Design review: a minibinder against chorismate mutase

The starting design was a 74-residue minibinder that laid two helices against a mostly helical surface of chorismate mutase from an Alphaproteobacteria bacterium. All structures and binding outcomes described here were computed, and none was measured experimentally.

Target sequence: MNKPDSSLDTYRAQIDALDERIVALLCERFGIVRAVGEWKARHGLPVVQSARAEQVKARVAALAAKQGLDGELLRDLYTRIIDHAHILETEIGKKMKESKPGDGE

Starting design: SNSEREAERELNRLAKKYFSRAVSIFERKVAEAGGEEDSDEALERFLAYLDEMDEALESGDIERVEEIIAEIAQ

This is the structural model for those sequences.
Amino acid sequence: MNKPDSSLDTYRAQIDALDERIVALLCERFGIVRAVGEWKARHGLPVVQSARAEQVKARVAALAAKQGLDGELLRDLYTRIIDHAHILETEIGKKMKESKPGDGE
Amino acid sequence: SNSEREAERELNRLAKKYFSRAVSIFERKVAEAGGEEDSDEALERFLAYLDEMDEALESGDIERVEEIIAEIAQ
């Protein structure tokens, strides 16, 4: 009988499959972040919108709490995700300013 | 500009303060409810409050932000 080893391998395969879906969703999210960065640059909006960033962290923490997950975990994860998103938006803004004449000083 | 940087730092400070407080209250209420009655409805209401709070913060309406916190705590 192979129940203990079979069960563990099954769980590991399930986790691996979920991790693949998580990565795919993050890629989709960063695709939208790139579009947002371009939109902000065209409309003169700042890259970092601190109230929105804190709202996003609050939303994911609330979703986690409803599912019995630790809200601090989700806030920490999304801090890293959002910090990277702001780096990408900043890079996009710099590229668009280099392609278009600035106002000067 | 320095004026714009100061305004953004203040908005960041207020956002961290009030969103963290709102979440803490919501988490406590979820724990106290034990997952019973209308938890999906409570979540949807809380998310709507977060949207409203973002708008209030962006407009500088701190009185409205504090009203929202009190409503969440209710």

On the binder's first helix, Ala15, Lys16, Phe19, Val23 and Phe26 followed the target from Ala51 to Ala62. On the second, Leu43, Phe46, Leu47 and Leu50 covered target Ala58, Arg59, Ala62 and Lys66. Binder Asp51 and the backbone of Leu50 hydrogen-bonded to target Gln55, while binder Asp40 formed a salt bridge with target Lys66.

Candidate 1. E27Y with D40K probably left the binder holding the target less tightly, as modelled. On the first helix, Tyr27 turned a glancing contact into packing against target Ala61, Ala65, Gly71 and Glu72, and hydrogen-bonded to Glu72. Lys40, however, lost the salt bridge and placed a like charge near target Lys66, which may have outweighed those gains.

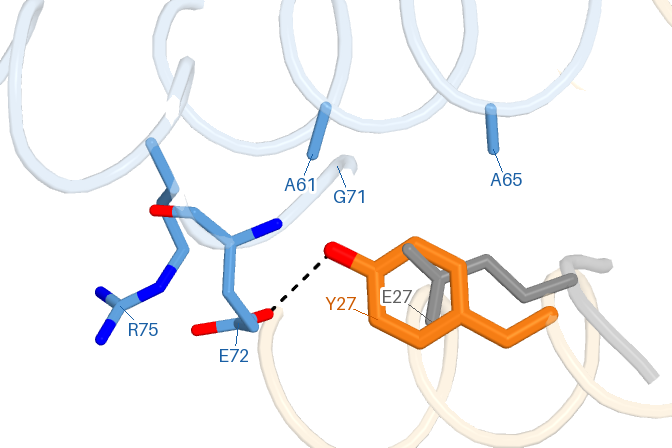
E27Y is shown near target Ala61, Ala65 and Glu72, with the old side chain gray, the new one orange and target residues blue. The close-ups each come from a single predicted structure, whose polar contacts are dashed; only those that persist from model to model count as bonds in the text.

Candidate 2. The binder bearing E27L, V30T and E58F was predicted to fall far short of the starting design. Leu27 settled against target Ala65, but Thr30 made no lasting contact, and Phe58 lost the glutamate's packing on target Ala51. A more hydrophobic side chain thus did not guarantee more contact.

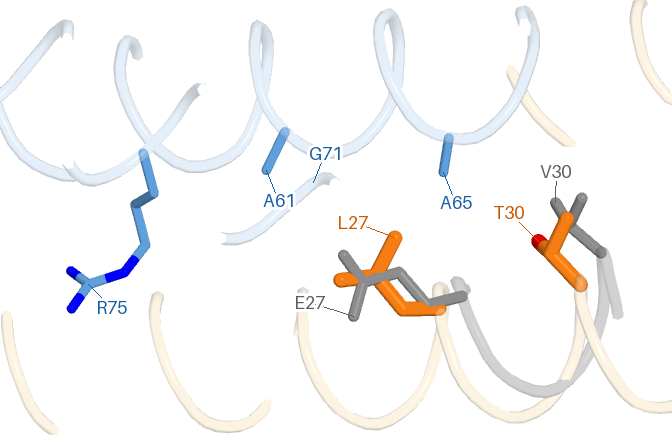
E27L and V30T are shown near target Ala61, Ala65 and Gly71.

Candidate 3. If given L43M and F46V, the binder was expected to bind far less strongly. Both original second-helix residues had rested on target Ala62, and the variant could not be placed reliably. Valine may have been too short to cover that alanine as the phenyl ring had.

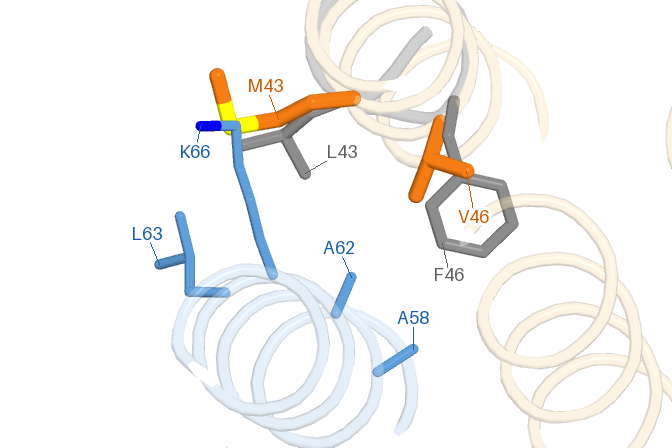
L43M and F46V are overlaid on the earlier design's pose beside target Ala62, Leu63 and Lys66.

Candidate 4. The mutation pair L43M and E58Q ranked below the starting design in the predictions. Met43 kept the leucine's contacts with target Ala62 and Lys66 and added Leu63, while Gln58 only grazed target Ala51. Either that looser contact or the cost of ordering a flexible methionine could have been responsible.

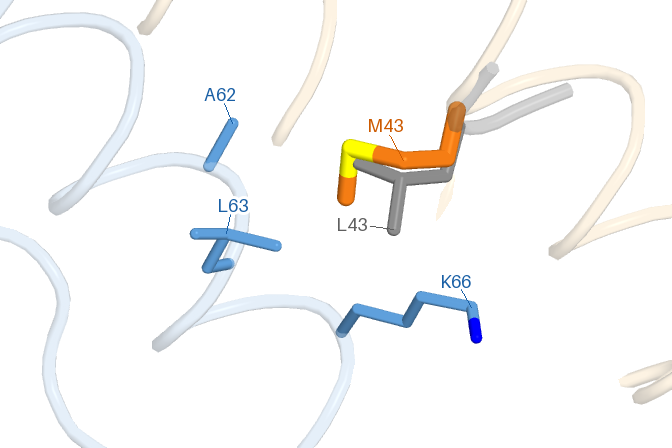
L43M is shown with target Ala62, Leu63 and Lys66.

Candidate 5. F19L and E27P made predicted binding much worse. Phe19 had lain across target Glu54, Gln55 and Ala58, and no dependable arrangement emerged for the variant. Leucine offers less surface than the ring, and proline could have disrupted the first helix, so either mutation was suspect.

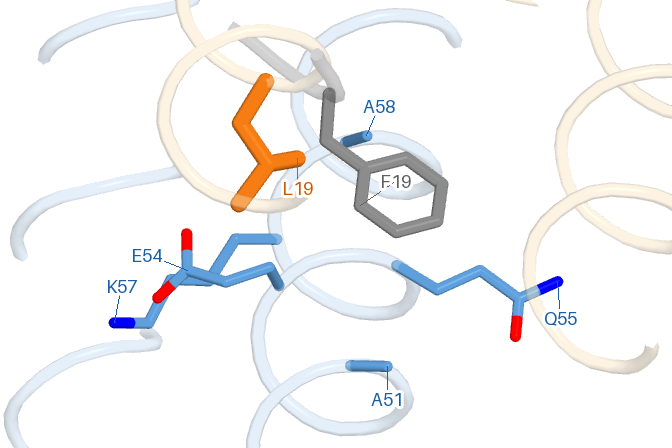
F19L is overlaid on the earlier design's pose beside target Glu54, Gln55 and Ala58.

Candidate 6. Compared with the starting design, F46M with L50M gave a far worse computed result. Phe46 had covered target Ala62, and Leu50 had covered Ala58 and Arg59. The variant's placement was uncertain, perhaps because flexible methionines failed to preserve the shape of this hydrophobic patch.

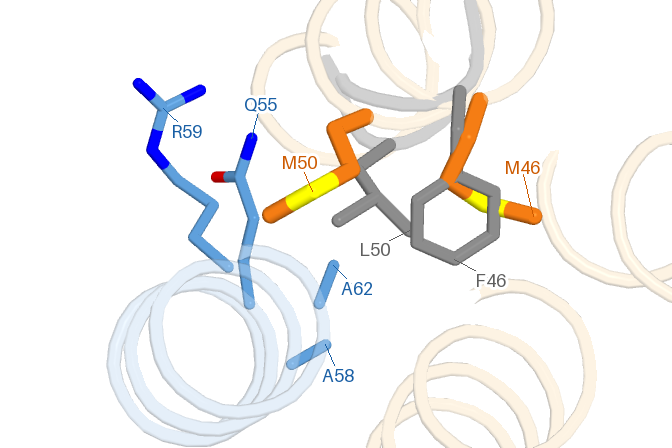
L50M and F46M are overlaid on the earlier design's pose beside target Gln55, Ala58, Arg59 and Ala62.

Candidate 7. V30L, L47F and D54N probably left the binder holding the target more tightly, as modelled. Leu30 packed against target Ala65 and Lys66, where valine had only brushed Ala65. Phe47 retained target Arg59 and reached Leu63. Asn54 stayed on target Gln55, added Ala51 and hydrogen-bonded to the Arg52 backbone. Longer hydrophobic reach and the amide's hydrogen-bond donor were plausible benefits, though none was isolated. All three mutations were carried forward in the best design so far.

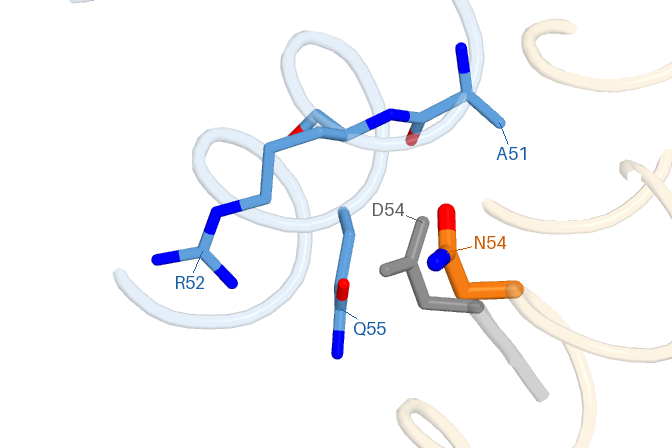
D54N is shown with target Ala51, Arg52 and Gln55.

Candidate 8. The binder bearing S39N and L43K was predicted to underperform the best design so far. Loop residue 39 touched target Lys66 before and after. Lys43 gave up the leucine's contacts with target Ala62 and Leu63, and binder Leu30 lost Lys66. A positive charge probably suited this spot beside a target lysine poorly.

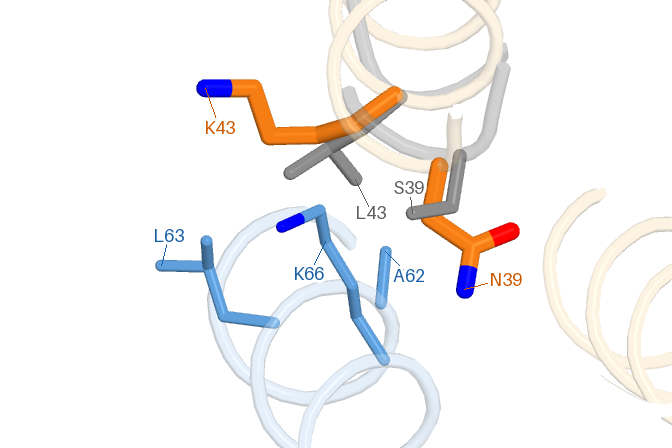
L43K and S39N are shown with target Ala62, Leu63 and Lys66.

Candidate 9. If given K16N, E27R and F46L, the binder was expected to bind less strongly. Asn16 added a hydrogen bond to target Glu54, and Arg27 leaned on target Ala65. Leu46, though, scarcely reached target Ala62, and Leu30 lost target Lys66. The missing packing apparently mattered more than the additions.

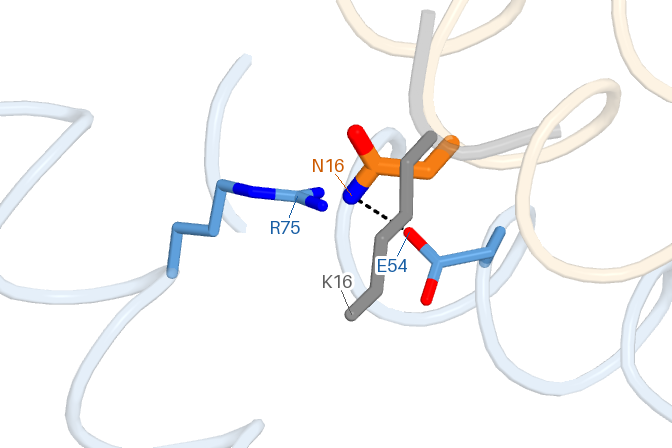
K16N is shown with target Glu54 and Arg75.

Candidate 10. The pair D40Y and L43M stood below the best design so far in the predictions. Met43 touched the same target residues as leucine, whereas Tyr40 lost the salt bridge and hardly met target Lys66. Together with candidate 1, this suggested that the negative charge at binder position 40 was useful.

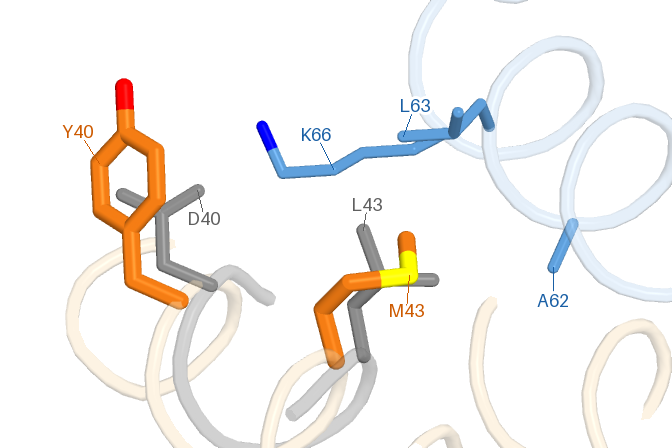
L43M and D40Y are shown with target Ala62, Leu63 and Lys66.

Candidate 11. L43V and N54Y made about no difference to predicted binding. The shorter Val43 retained only target Lys66, while Tyr54 exchanged the hydrogen bond to target Arg52 for packing against it. Elsewhere, binder Ala15 gained packing, and Leu30, Asp40 and Glu58 lost some. Gains and losses may have balanced, and neither mutation was kept.

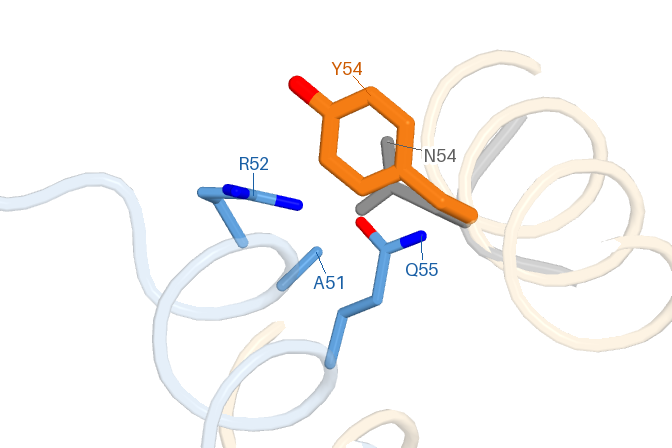
N54Y is shown with target Ala51, Arg52 and Gln55.

Candidate 12. Against the best design so far, F19I with F46Y gave a far worse computed result. No trustworthy pose was available to explain it. Branched isoleucine may have fitted poorly over target Glu54, Gln55 and Ala58, or the tyrosine hydroxyl may have lacked room or a partner near target Ala62.

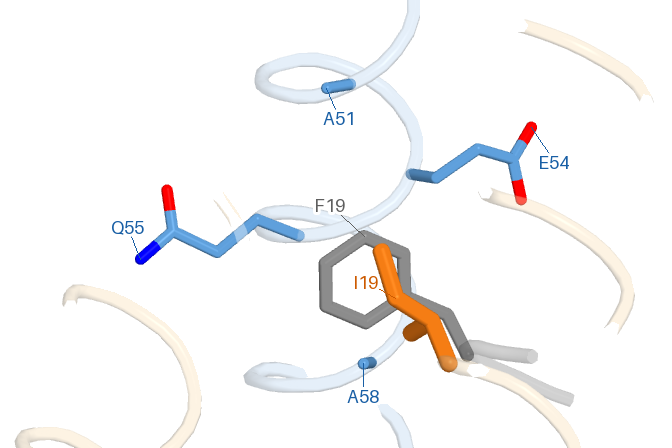
F19I is shown with target Ala51, Glu54, Gln55 and Ala58.

Candidate 13. K16H, E27F and N54P probably left the binder holding the target far less tightly, as modelled. His16 stayed on target Glu54, and Phe27 covered target Ala61, Ala65 and Gly71. Pro54 lost the hydrogen bond to target Arg52, and Leu30 lost target Lys66. Proline lacks the backbone hydrogen that a helix needs, so strain in the second helix was a plausible cause.

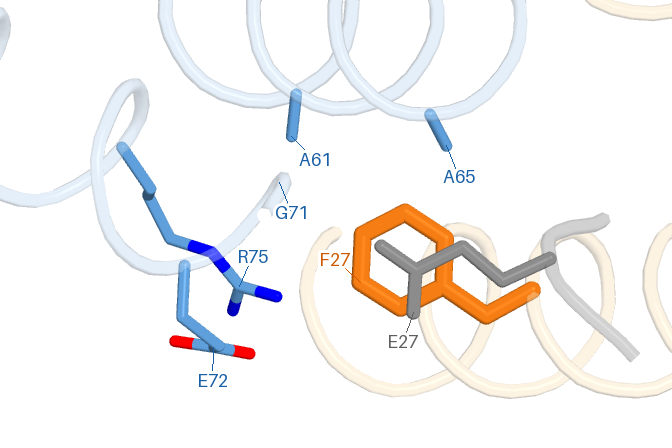
E27F is shown near target Ala61, Ala65 and Gly71.

Candidate 14. The binder bearing E27K, L30D and L43Y was predicted to trail the best design so far. Neither Lys27 nor Asp30 engaged the target steadily, and Tyr43 lost target Leu63. Binder Val23, Phe26 and Asp40 shed packing while Phe47 and Leu57 gained some, suggesting that the new charges or the bulkier ring had shifted the fit.

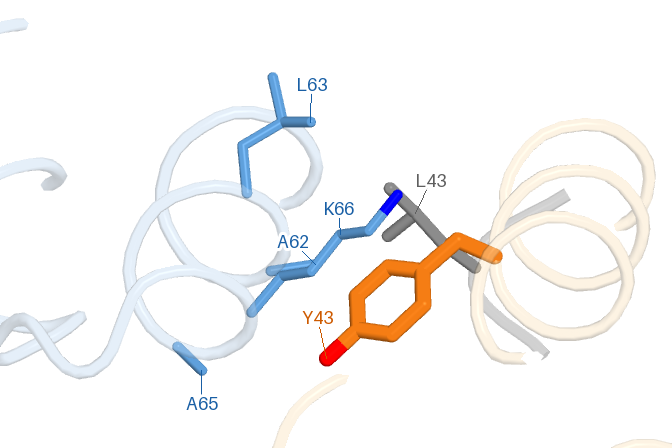
L43Y is shown with target Ala62, Leu63, Ala65 and Lys66.

Candidate 15. If given K16L, L43I and F46I, the binder was expected to bind much less strongly. Leu16 and Ile43 preserved their predecessors' contacts, but Ile46 only skimmed target Ala62. Binder Asp40 lost packing on target Lys66, and Asn54 lost its hold on target Ala51 and Arg52. Removing the ring at position 46 again seemed costly.

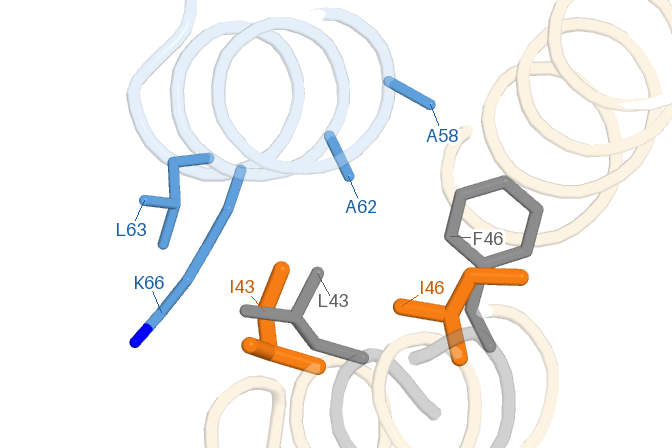
L43I and F46I are shown with target Ala58, Ala62, Leu63 and Lys66.

Candidate 16. The set A15L, V23K and E58R ranked far below the best design so far in the predictions. Its binding geometry was unresolved. Leu15 might have crowded target Glu54, Lys23 brought a charge where valine had met target Ala58 and Ala61, and Arg58 reversed the charge beside target Ala51.

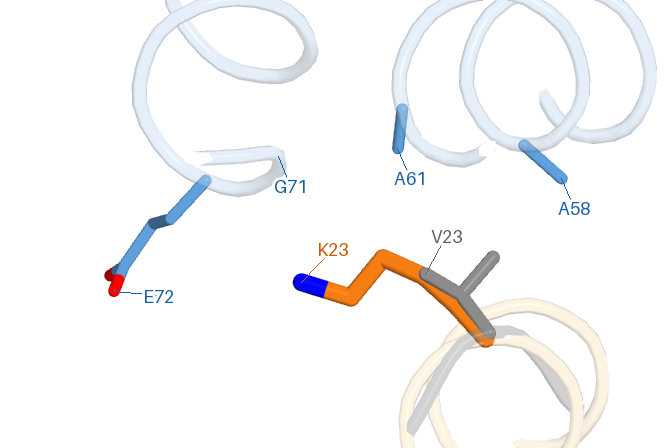
V23K is overlaid on the earlier design's pose beside target Ala58 and Ala61.

Candidate 17. A15S and F26Y made predicted binding better. Each added a hydroxyl on the first helix while preserving a contact, Ser15 with target Glu54 and Tyr26 with target Ala62. Binder Asn54 lost its hydrogen bond to target Arg52, so the contacts did not explain the gain. Both mutations were carried forward.

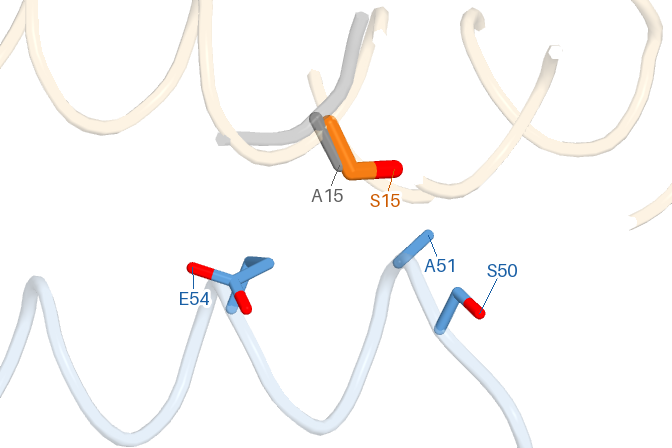
A15S is shown with target Ser50, Ala51 and Glu54.

Candidate 18. Relative to that updated design, E27A with L50I gave a worse computed result. Glu27 had by then settled against target Ala65, which Ala27 hardly reached. Ile50 kept the contacts with target Gln55, Ala58 and Arg59, and Asn54 regained its bond to target Arg52. The shorter reach at position 27 or isoleucine's lower helix preference may have been the cost.

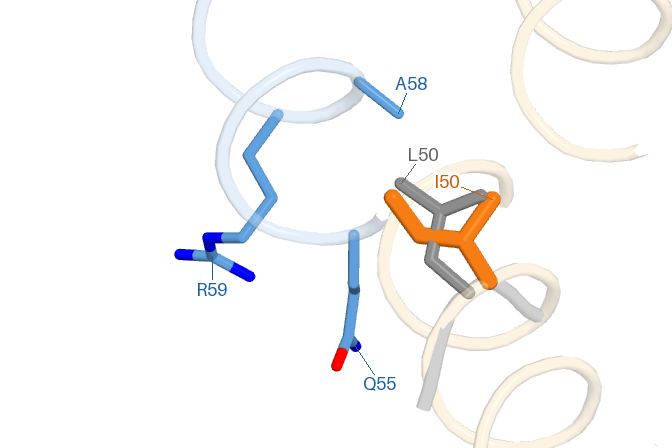
L50I is shown with target Gln55, Ala58 and Arg59.

The best design overall was candidate 17, carrying A15S, F26Y, V30L, L47F and D54N. It ranked far above the start, with a confidently predicted interface.

Final design: SNSEREAERELNRLSKKYFSRAVSIYERKLAEAGGEEDSDEALERFFAYLDEMNEALESGDIERVEEIIAEIAQ

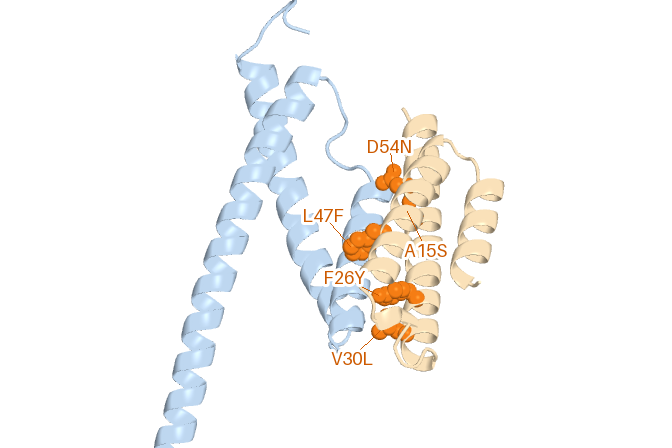
The final complex is shown with the target pale blue, the binder pale orange and side chains that differ from the start as orange spheres.

The predictions favored substantial hydrophobic side chains over the target's alanine-rich helix: binder Phe19 and Leu50 around Ala58, Val23 on Ala58 and Ala61, Tyr26 and Phe46 on Ala62, Leu30 on Ala65, and Phe47 across Arg59 and Leu63. Leucine remained the choice at binder position 43, although valine was tolerated alongside Tyr54. Around this core, they favored a small residue at position 15, Asp40 opposite target Lys66, and Asp51 and Asn54 beside target Gln55. The hydrogen bond to target Arg52 appeared dispensable.

The predictions disfavored candidates that replaced binder Phe19, Phe46, Leu50 or Asp40, put proline in a helix, or introduced charge at positions 23, 30 or 43. Extra contact from mutating position 27 never yielded a better candidate. Because mutations always came in groups, these preferences for individual positions remained inferences.